# Reading a minibinder's interface with a chorismate mutase domain-containing protein

The target was a chorismate mutase domain-containing protein from Agaricales: MKFAAATIATSLIVMSVMSTPIRRDVNPALIPEFGVEAGVNPTPTGDCDGITGPNGSPILIPCTCPPDRDTFIQSLNTNVNAGFVVNNPSVPVSFPEDNSQASQLARIQTALVTLQNLNGPGIGCPAASTTFLAQQAAIQQGA

Our starting design was a 63-residue minibinder: MTPEERMRELIEEGIEHAERGEVEAAKAKMEAAHEVMSEHGIRDKELERLLNELILAILQARQ

Let's look first at the site. The binder's third helix lay across target helices bearing Gln109, Leu112, Leu133 and Gln136, and reached the target loop from Pro121 to Cys125. Its second helix and the loop after it faced target residues Ile59, Leu60 and Asp47.

Every structure and binding outcome here came out of a model, and none was measured. Each variant made one change to the best design so far, which I'll call the parent sequence.

## The face of the third helix

In terms of predicted binding, I55M was a large step backward from the parent sequence. Binder Ile55 had nestled among target Leu112, Pro126, Ser129, Thr130 and Leu133. With methionine, the binder could not be placed reliably, so a need for isoleucine's compact shape was only an inference.

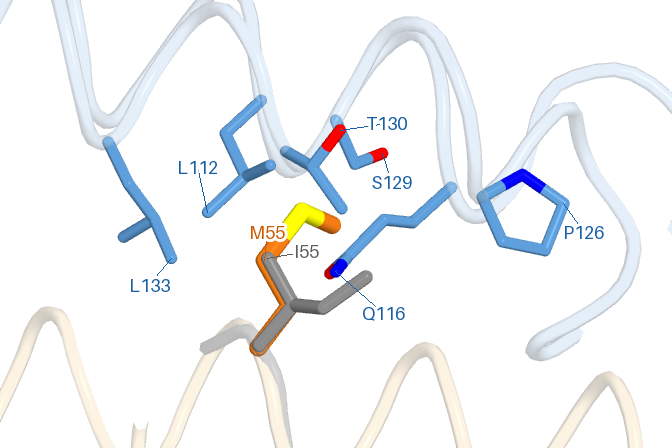
I55M laid onto the earlier design's pose, with the old side chain gray, the new one orange, and target residues including Leu112, Pro126 and Leu133 blue. Throughout, dashed lines are the polar contacts of just the one model drawn; some don't hold up in repeat predictions, and the text doesn't count them.

Against the target, the L59T variant was predicted to perform worse than the parent sequence. Binder Leu59 had touched target Gln109, Leu112, Leu133 and Gln136. Threonine hydrogen-bonded to that Gln109 but reached neither leucine, suggesting that a polar bond was poor compensation for hydrophobic packing.

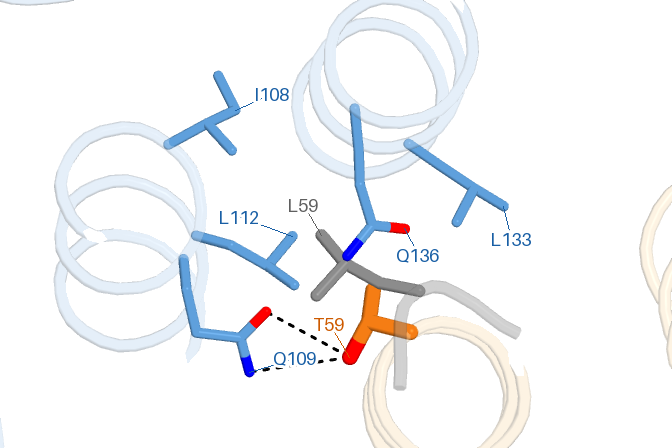
L59T with target Gln109, Leu112, Leu133 and Gln136.

Next to the parent sequence, the R49L variant was expected to bind far worse. Binder Arg49 had hydrogen-bonded to the backbone of target Pro121 and lain along Gly122 and Ile123. The variant gave no trustworthy arrangement of the complex, leaving the cause uncertain.

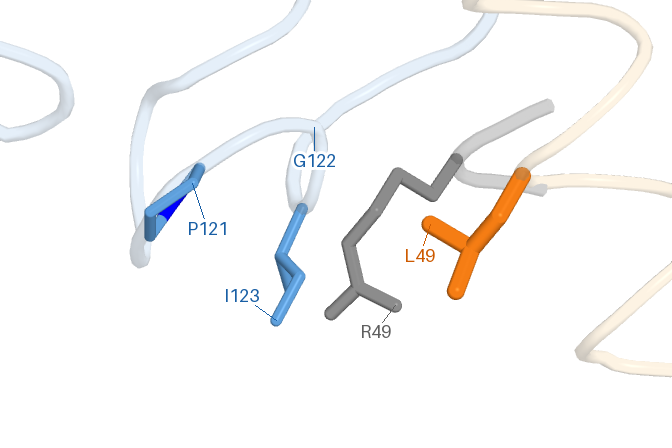
R49L beside target Pro121, Gly122 and Ile123.

For computed binding, L59F was a large improvement over the parent sequence. Phenylalanine kept all the leucine's contacts, including a hydrogen bond from its backbone to target Gln136, and also reached target Ile108. The larger ring probably filled this hydrophobic pocket more completely. The change was carried forward.

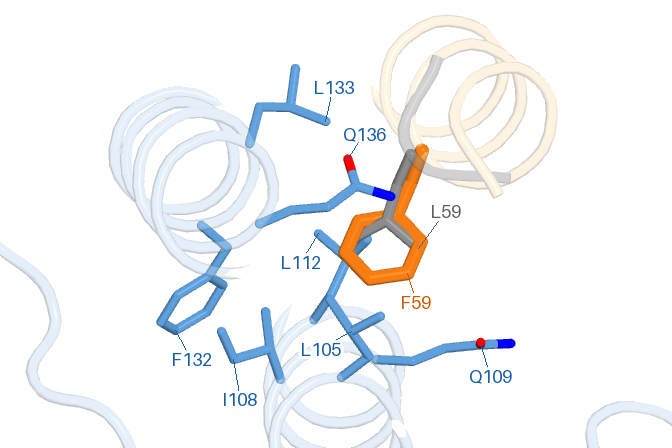
L59F among target Ile108, Gln109, Leu112, Leu133 and Gln136.

## The second helix and the helical pocket

In the model, the H34L variant performed better than the parent sequence. Binder His34, on the second helix, had rested against target Ile59 and Ala127, whereas leucine only grazed target Ile59 and Thr130. Binder Ser38 gained contact with that same isoleucine, so the benefit may have been indirect. Leu34 joined Phe59 in the parent sequence.

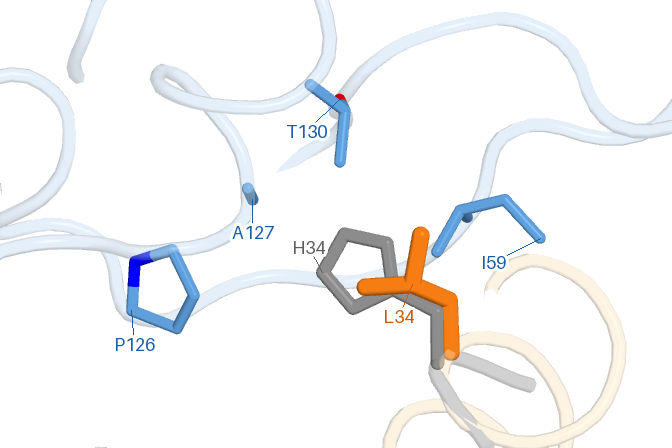
H34L near target Ile59, Ala127 and Thr130.

Compared with this parent sequence, the F59W variant was predicted to bind about equally well. Tryptophan retained the ring's contacts and extended to target Leu105, but binder Gln63 lost a hydrogen bond to target Gln109. Those effects may have cancelled, and phenylalanine stayed.

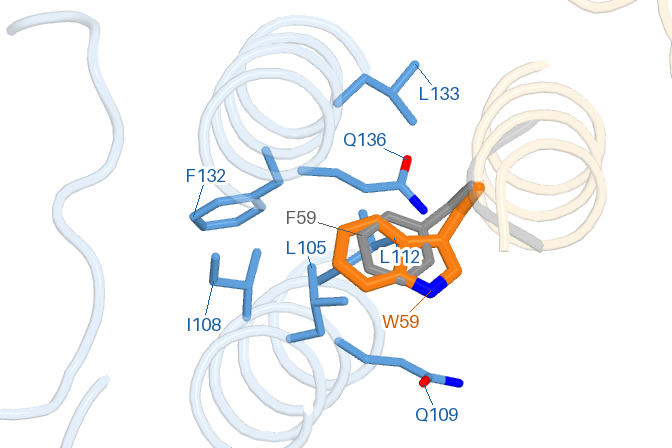
F59W among target Leu105, Ile108, Gln109 and Leu133.

## The target's glycine-rich loop

R49L, tried again with Leu34 and Phe59 in the binder, was a step backward from the parent sequence in predicted binding. Here arginine and leucine each touched only target Gly122, but binder Glu48 lost contact with target Ile123. Perhaps the branched leucine disturbed its neighbour's fit.

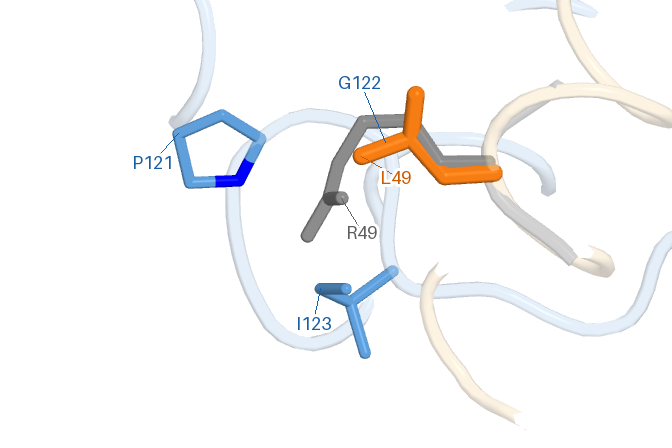
R49L with target Pro121, Gly122 and Ile123.

Against the target, the E48R variant was computed to perform worse than the parent sequence. Binder Glu48, early in the third helix, had touched target Ile123 and Pro126 and hydrogen-bonded to the backbone at Gly124 and Cys125. Arginine kept only the proline contact. A carboxylate can accept hydrogen bonds from backbone amides, and arginine's inability to do so probably mattered.

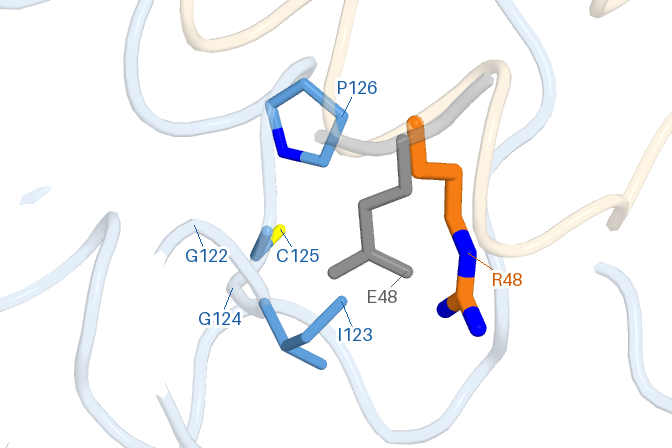
E48R beside target Ile123, Gly124, Cys125 and Pro126.

## Along the target strand

Next to the parent sequence, the E35R variant was expected to bind about as well. Binder Glu35, on the second helix, had leaned on target Pro54 and Ile59, while arginine merely brushed the proline. Neither that packing nor the charge seemed important, and glutamate was retained.

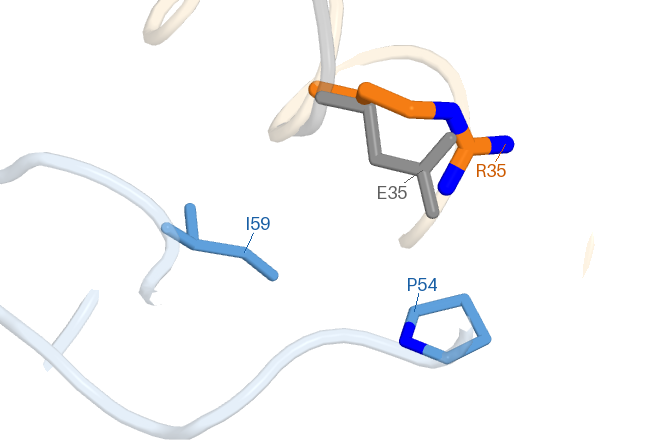
E35R near target Pro54 and Ile59.

In terms of modelled binding, S38I fell far behind the parent sequence. Binder Ser38 had sat against target Ile59 and Leu60, hydrogen-bonding to the latter's backbone. Isoleucine kept only the contact with target Ile59. Binder Glu35 also lost target Pro54, and binder Arg43 lost its hydrogen bond to the backbone of target Gly46, as though extra bulk had pushed the surfaces apart.

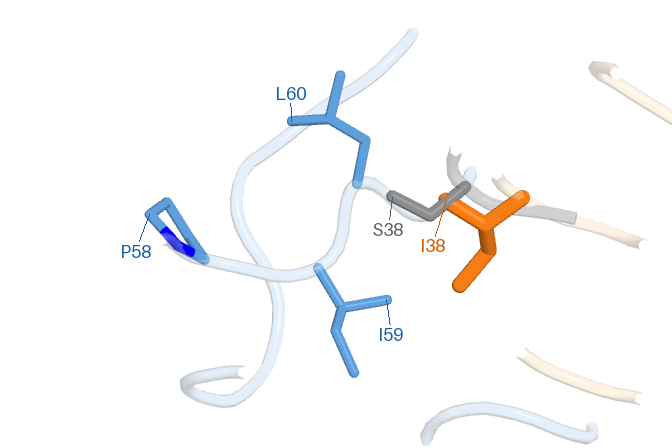
S38I against target Pro58, Ile59 and Leu60.

The S38K variant was predicted to perform far worse against the target than the parent sequence. Lysine touched only target Leu60, without the hydrogen bond, and binder Glu35 and Arg43 suffered the same losses as before. Flexibility apparently could not make a long side chain fit.

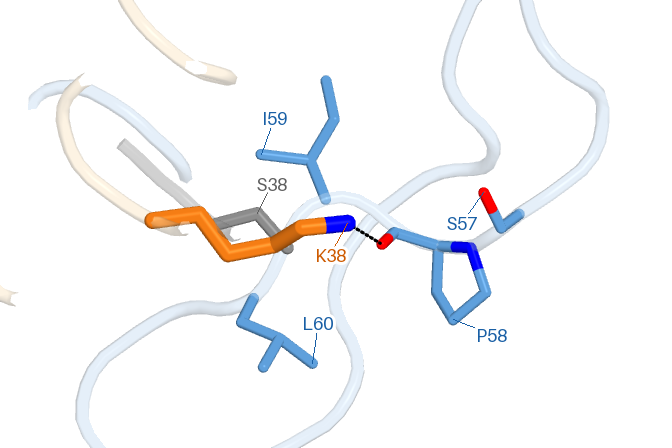
S38K against target Ser57, Pro58, Ile59 and Leu60.

## The two ends of the third helix

Beside the parent sequence, the R62L variant was computed to bind worse. Binder Arg62, near the helix's C-terminus, had hydrogen-bonded to the backbone of target Leu133 and lain against Gln136 and Gln140. Leucine gave up that bond and the packing against target Gln140, which suggested a role for a side-chain hydrogen-bond donor.

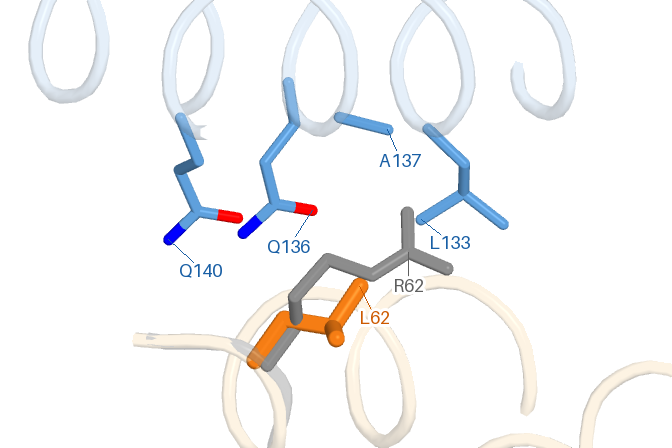
R62L with target Leu133, Gln136 and Gln140.

At the helix's other end, E48Y was a step backward from the parent sequence in predicted binding. Tyrosine touched target Pro126 alone, and binder Gln63 lost its bond to target Gln109. An aromatic ring seemed no substitute for glutamate's grip on the loop backbone.

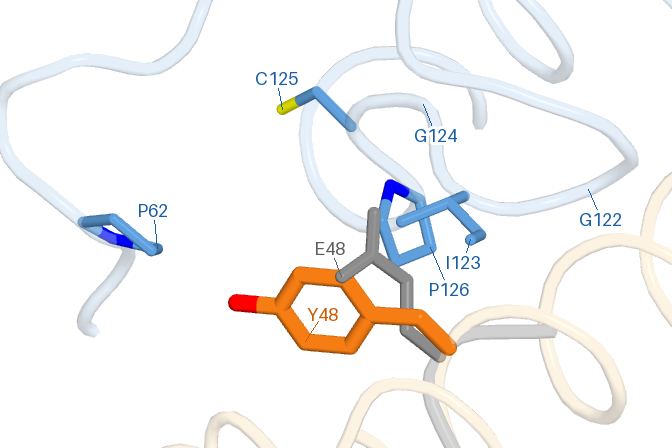
E48Y beside target Gly124, Cys125 and Pro126.

The E48V variant performed worse than the parent sequence in the model. Valine likewise kept only target Pro126, and binder Arg43 lost its bond to target Gly46. Small and large replacements had now both lost ground, pointing to the missing carboxylate more than to size.

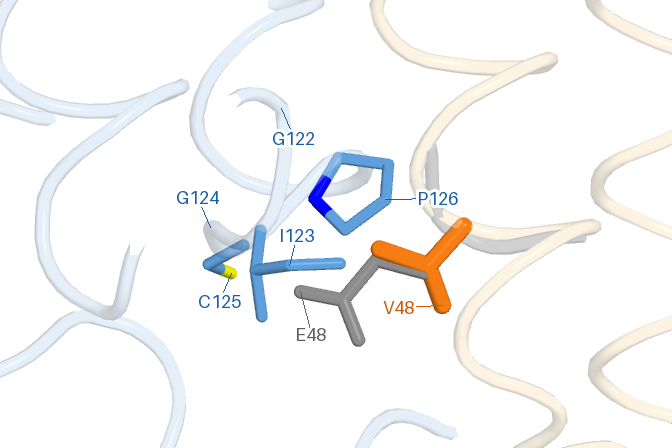
E48V beside target Ile123, Gly124, Cys125 and Pro126.

## Target backbone in strand and helix

Next to the parent sequence, the S38D variant was expected to bind far worse. Aspartate preserved serine's contacts, even the hydrogen bond to target Leu60, so these did not explain the drop. Binder Arg43 again lost its bond to target Gly46. Added bulk, perhaps with the cost of burying a charge, was a plausible cause.

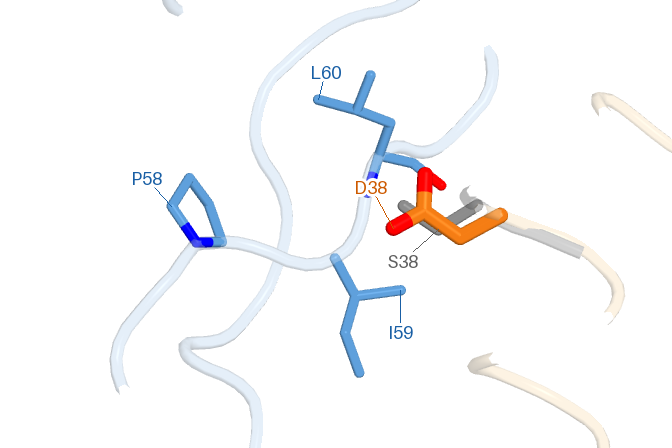
S38D against target Pro58, Ile59 and Leu60.

In terms of predicted binding, R62Q was neither a gain nor a loss relative to the parent sequence. Glutamine kept the hydrogen bond to the backbone of target Leu133 and added one to Gln136, though it no longer packed against Gln140. Hydrogen bonding apparently mattered more than positive charge. Arginine stayed.

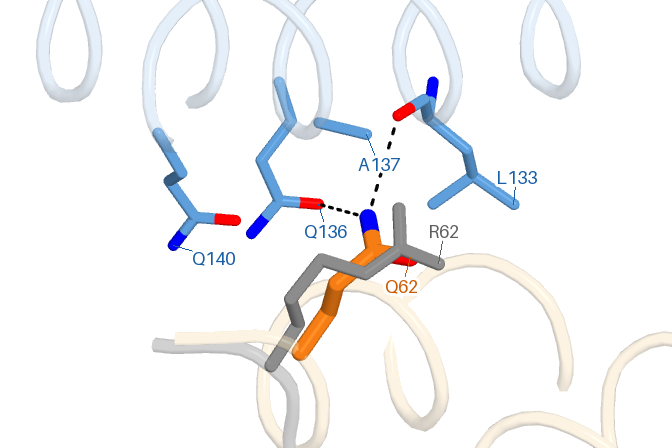
R62Q with target Leu133, Gln136 and Gln140.

## From the helical pocket to the loop

Against the target, the F59N variant was computed to perform far worse than the parent sequence. Asparagine hydrogen-bonded to target Gln109 and Gln136 and still touched Leu133, but lost the ring's contacts with Ile108 and Leu112. As with threonine, polar bonds at the rim seemed unable to compensate for an underfilled pocket.

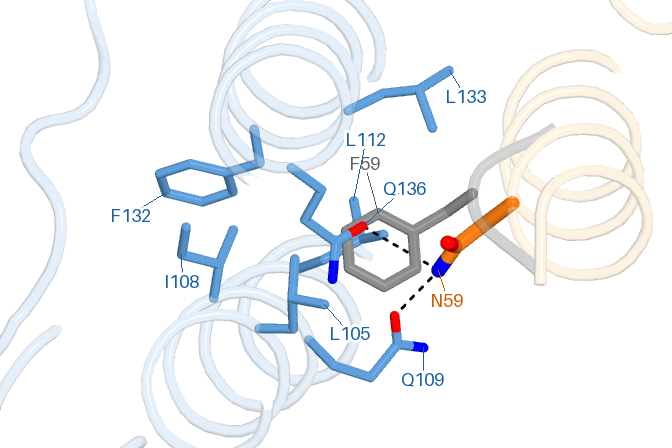
F59N among target Ile108, Gln109, Leu112 and Gln136.

Compared with the parent sequence, the I55L variant was predicted to bind worse. Both isomers touched target Pro126, Thr130 and Leu133, so the contacts offered no explanation. Together with methionine's result, this hinted that isoleucine's branching close to the backbone suited the surface.

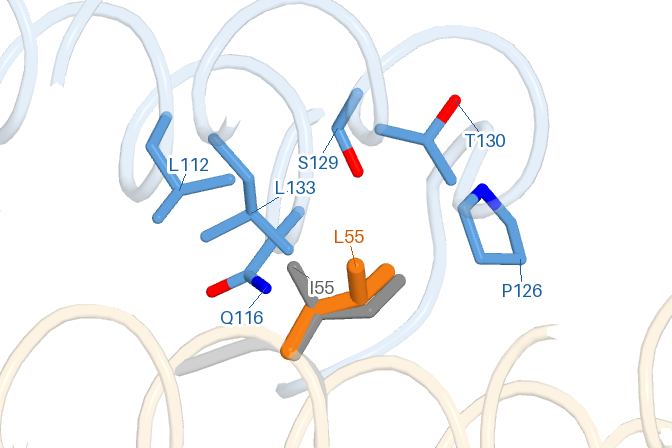
I55L among target Pro126, Thr130 and Leu133.

For modelled binding, R49M was about level with the parent sequence. Methionine kept arginine's contact with target Gly122 and added Ile123. Charge thus seemed dispensable, and leucine's trouble was more likely its shorter, branched shape. The change was not carried forward.

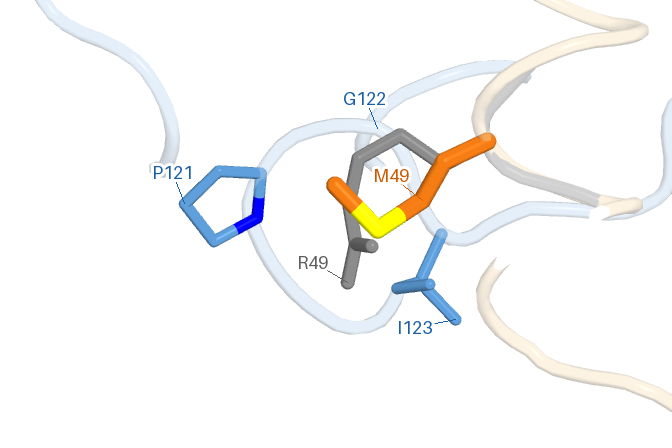
R49M beside target Pro121, Gly122 and Ile123.

## The interface as a whole

The best design combined H34L and L59F, and was predicted to bind far better than the start: MTPEERMRELIEEGIEHAERGEVEAAKAKMEAALEVMSEHGIRDKELERLLNELILAIFQARQ

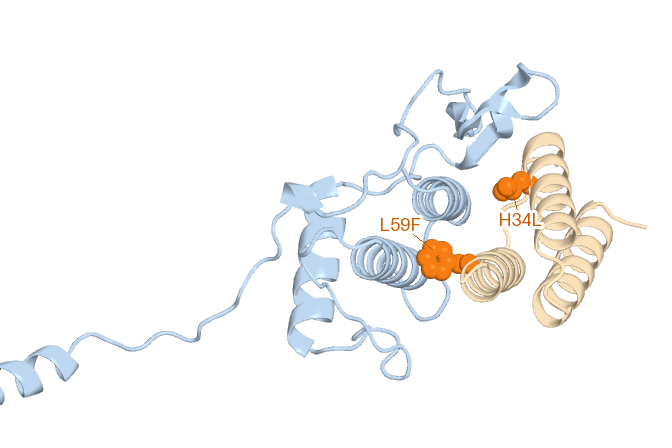
The final complex, with the target pale blue, the binder pale orange, and the H34L and L59F side chains as orange spheres.

So what did this target want from a binder? Against its helices, the predictions favored a large aromatic residue at binder position 59, with phenylalanine and tryptophan about equal, and isoleucine at 55. Against its exposed backbone, they favored a small serine at binder position 38, glutamate at 48, and a hydrogen-bond donor such as arginine or glutamine at 62.

Elsewhere on the binder, they preferred leucine to histidine at 34, accepted long, flexible arginine or methionine at 49, and tolerated either charge at 35. They argued against small polar residues at 59, methionine or leucine at 55, leucine at 49 or 62, losing the carboxylate at 48, and enlarging the serine at 38.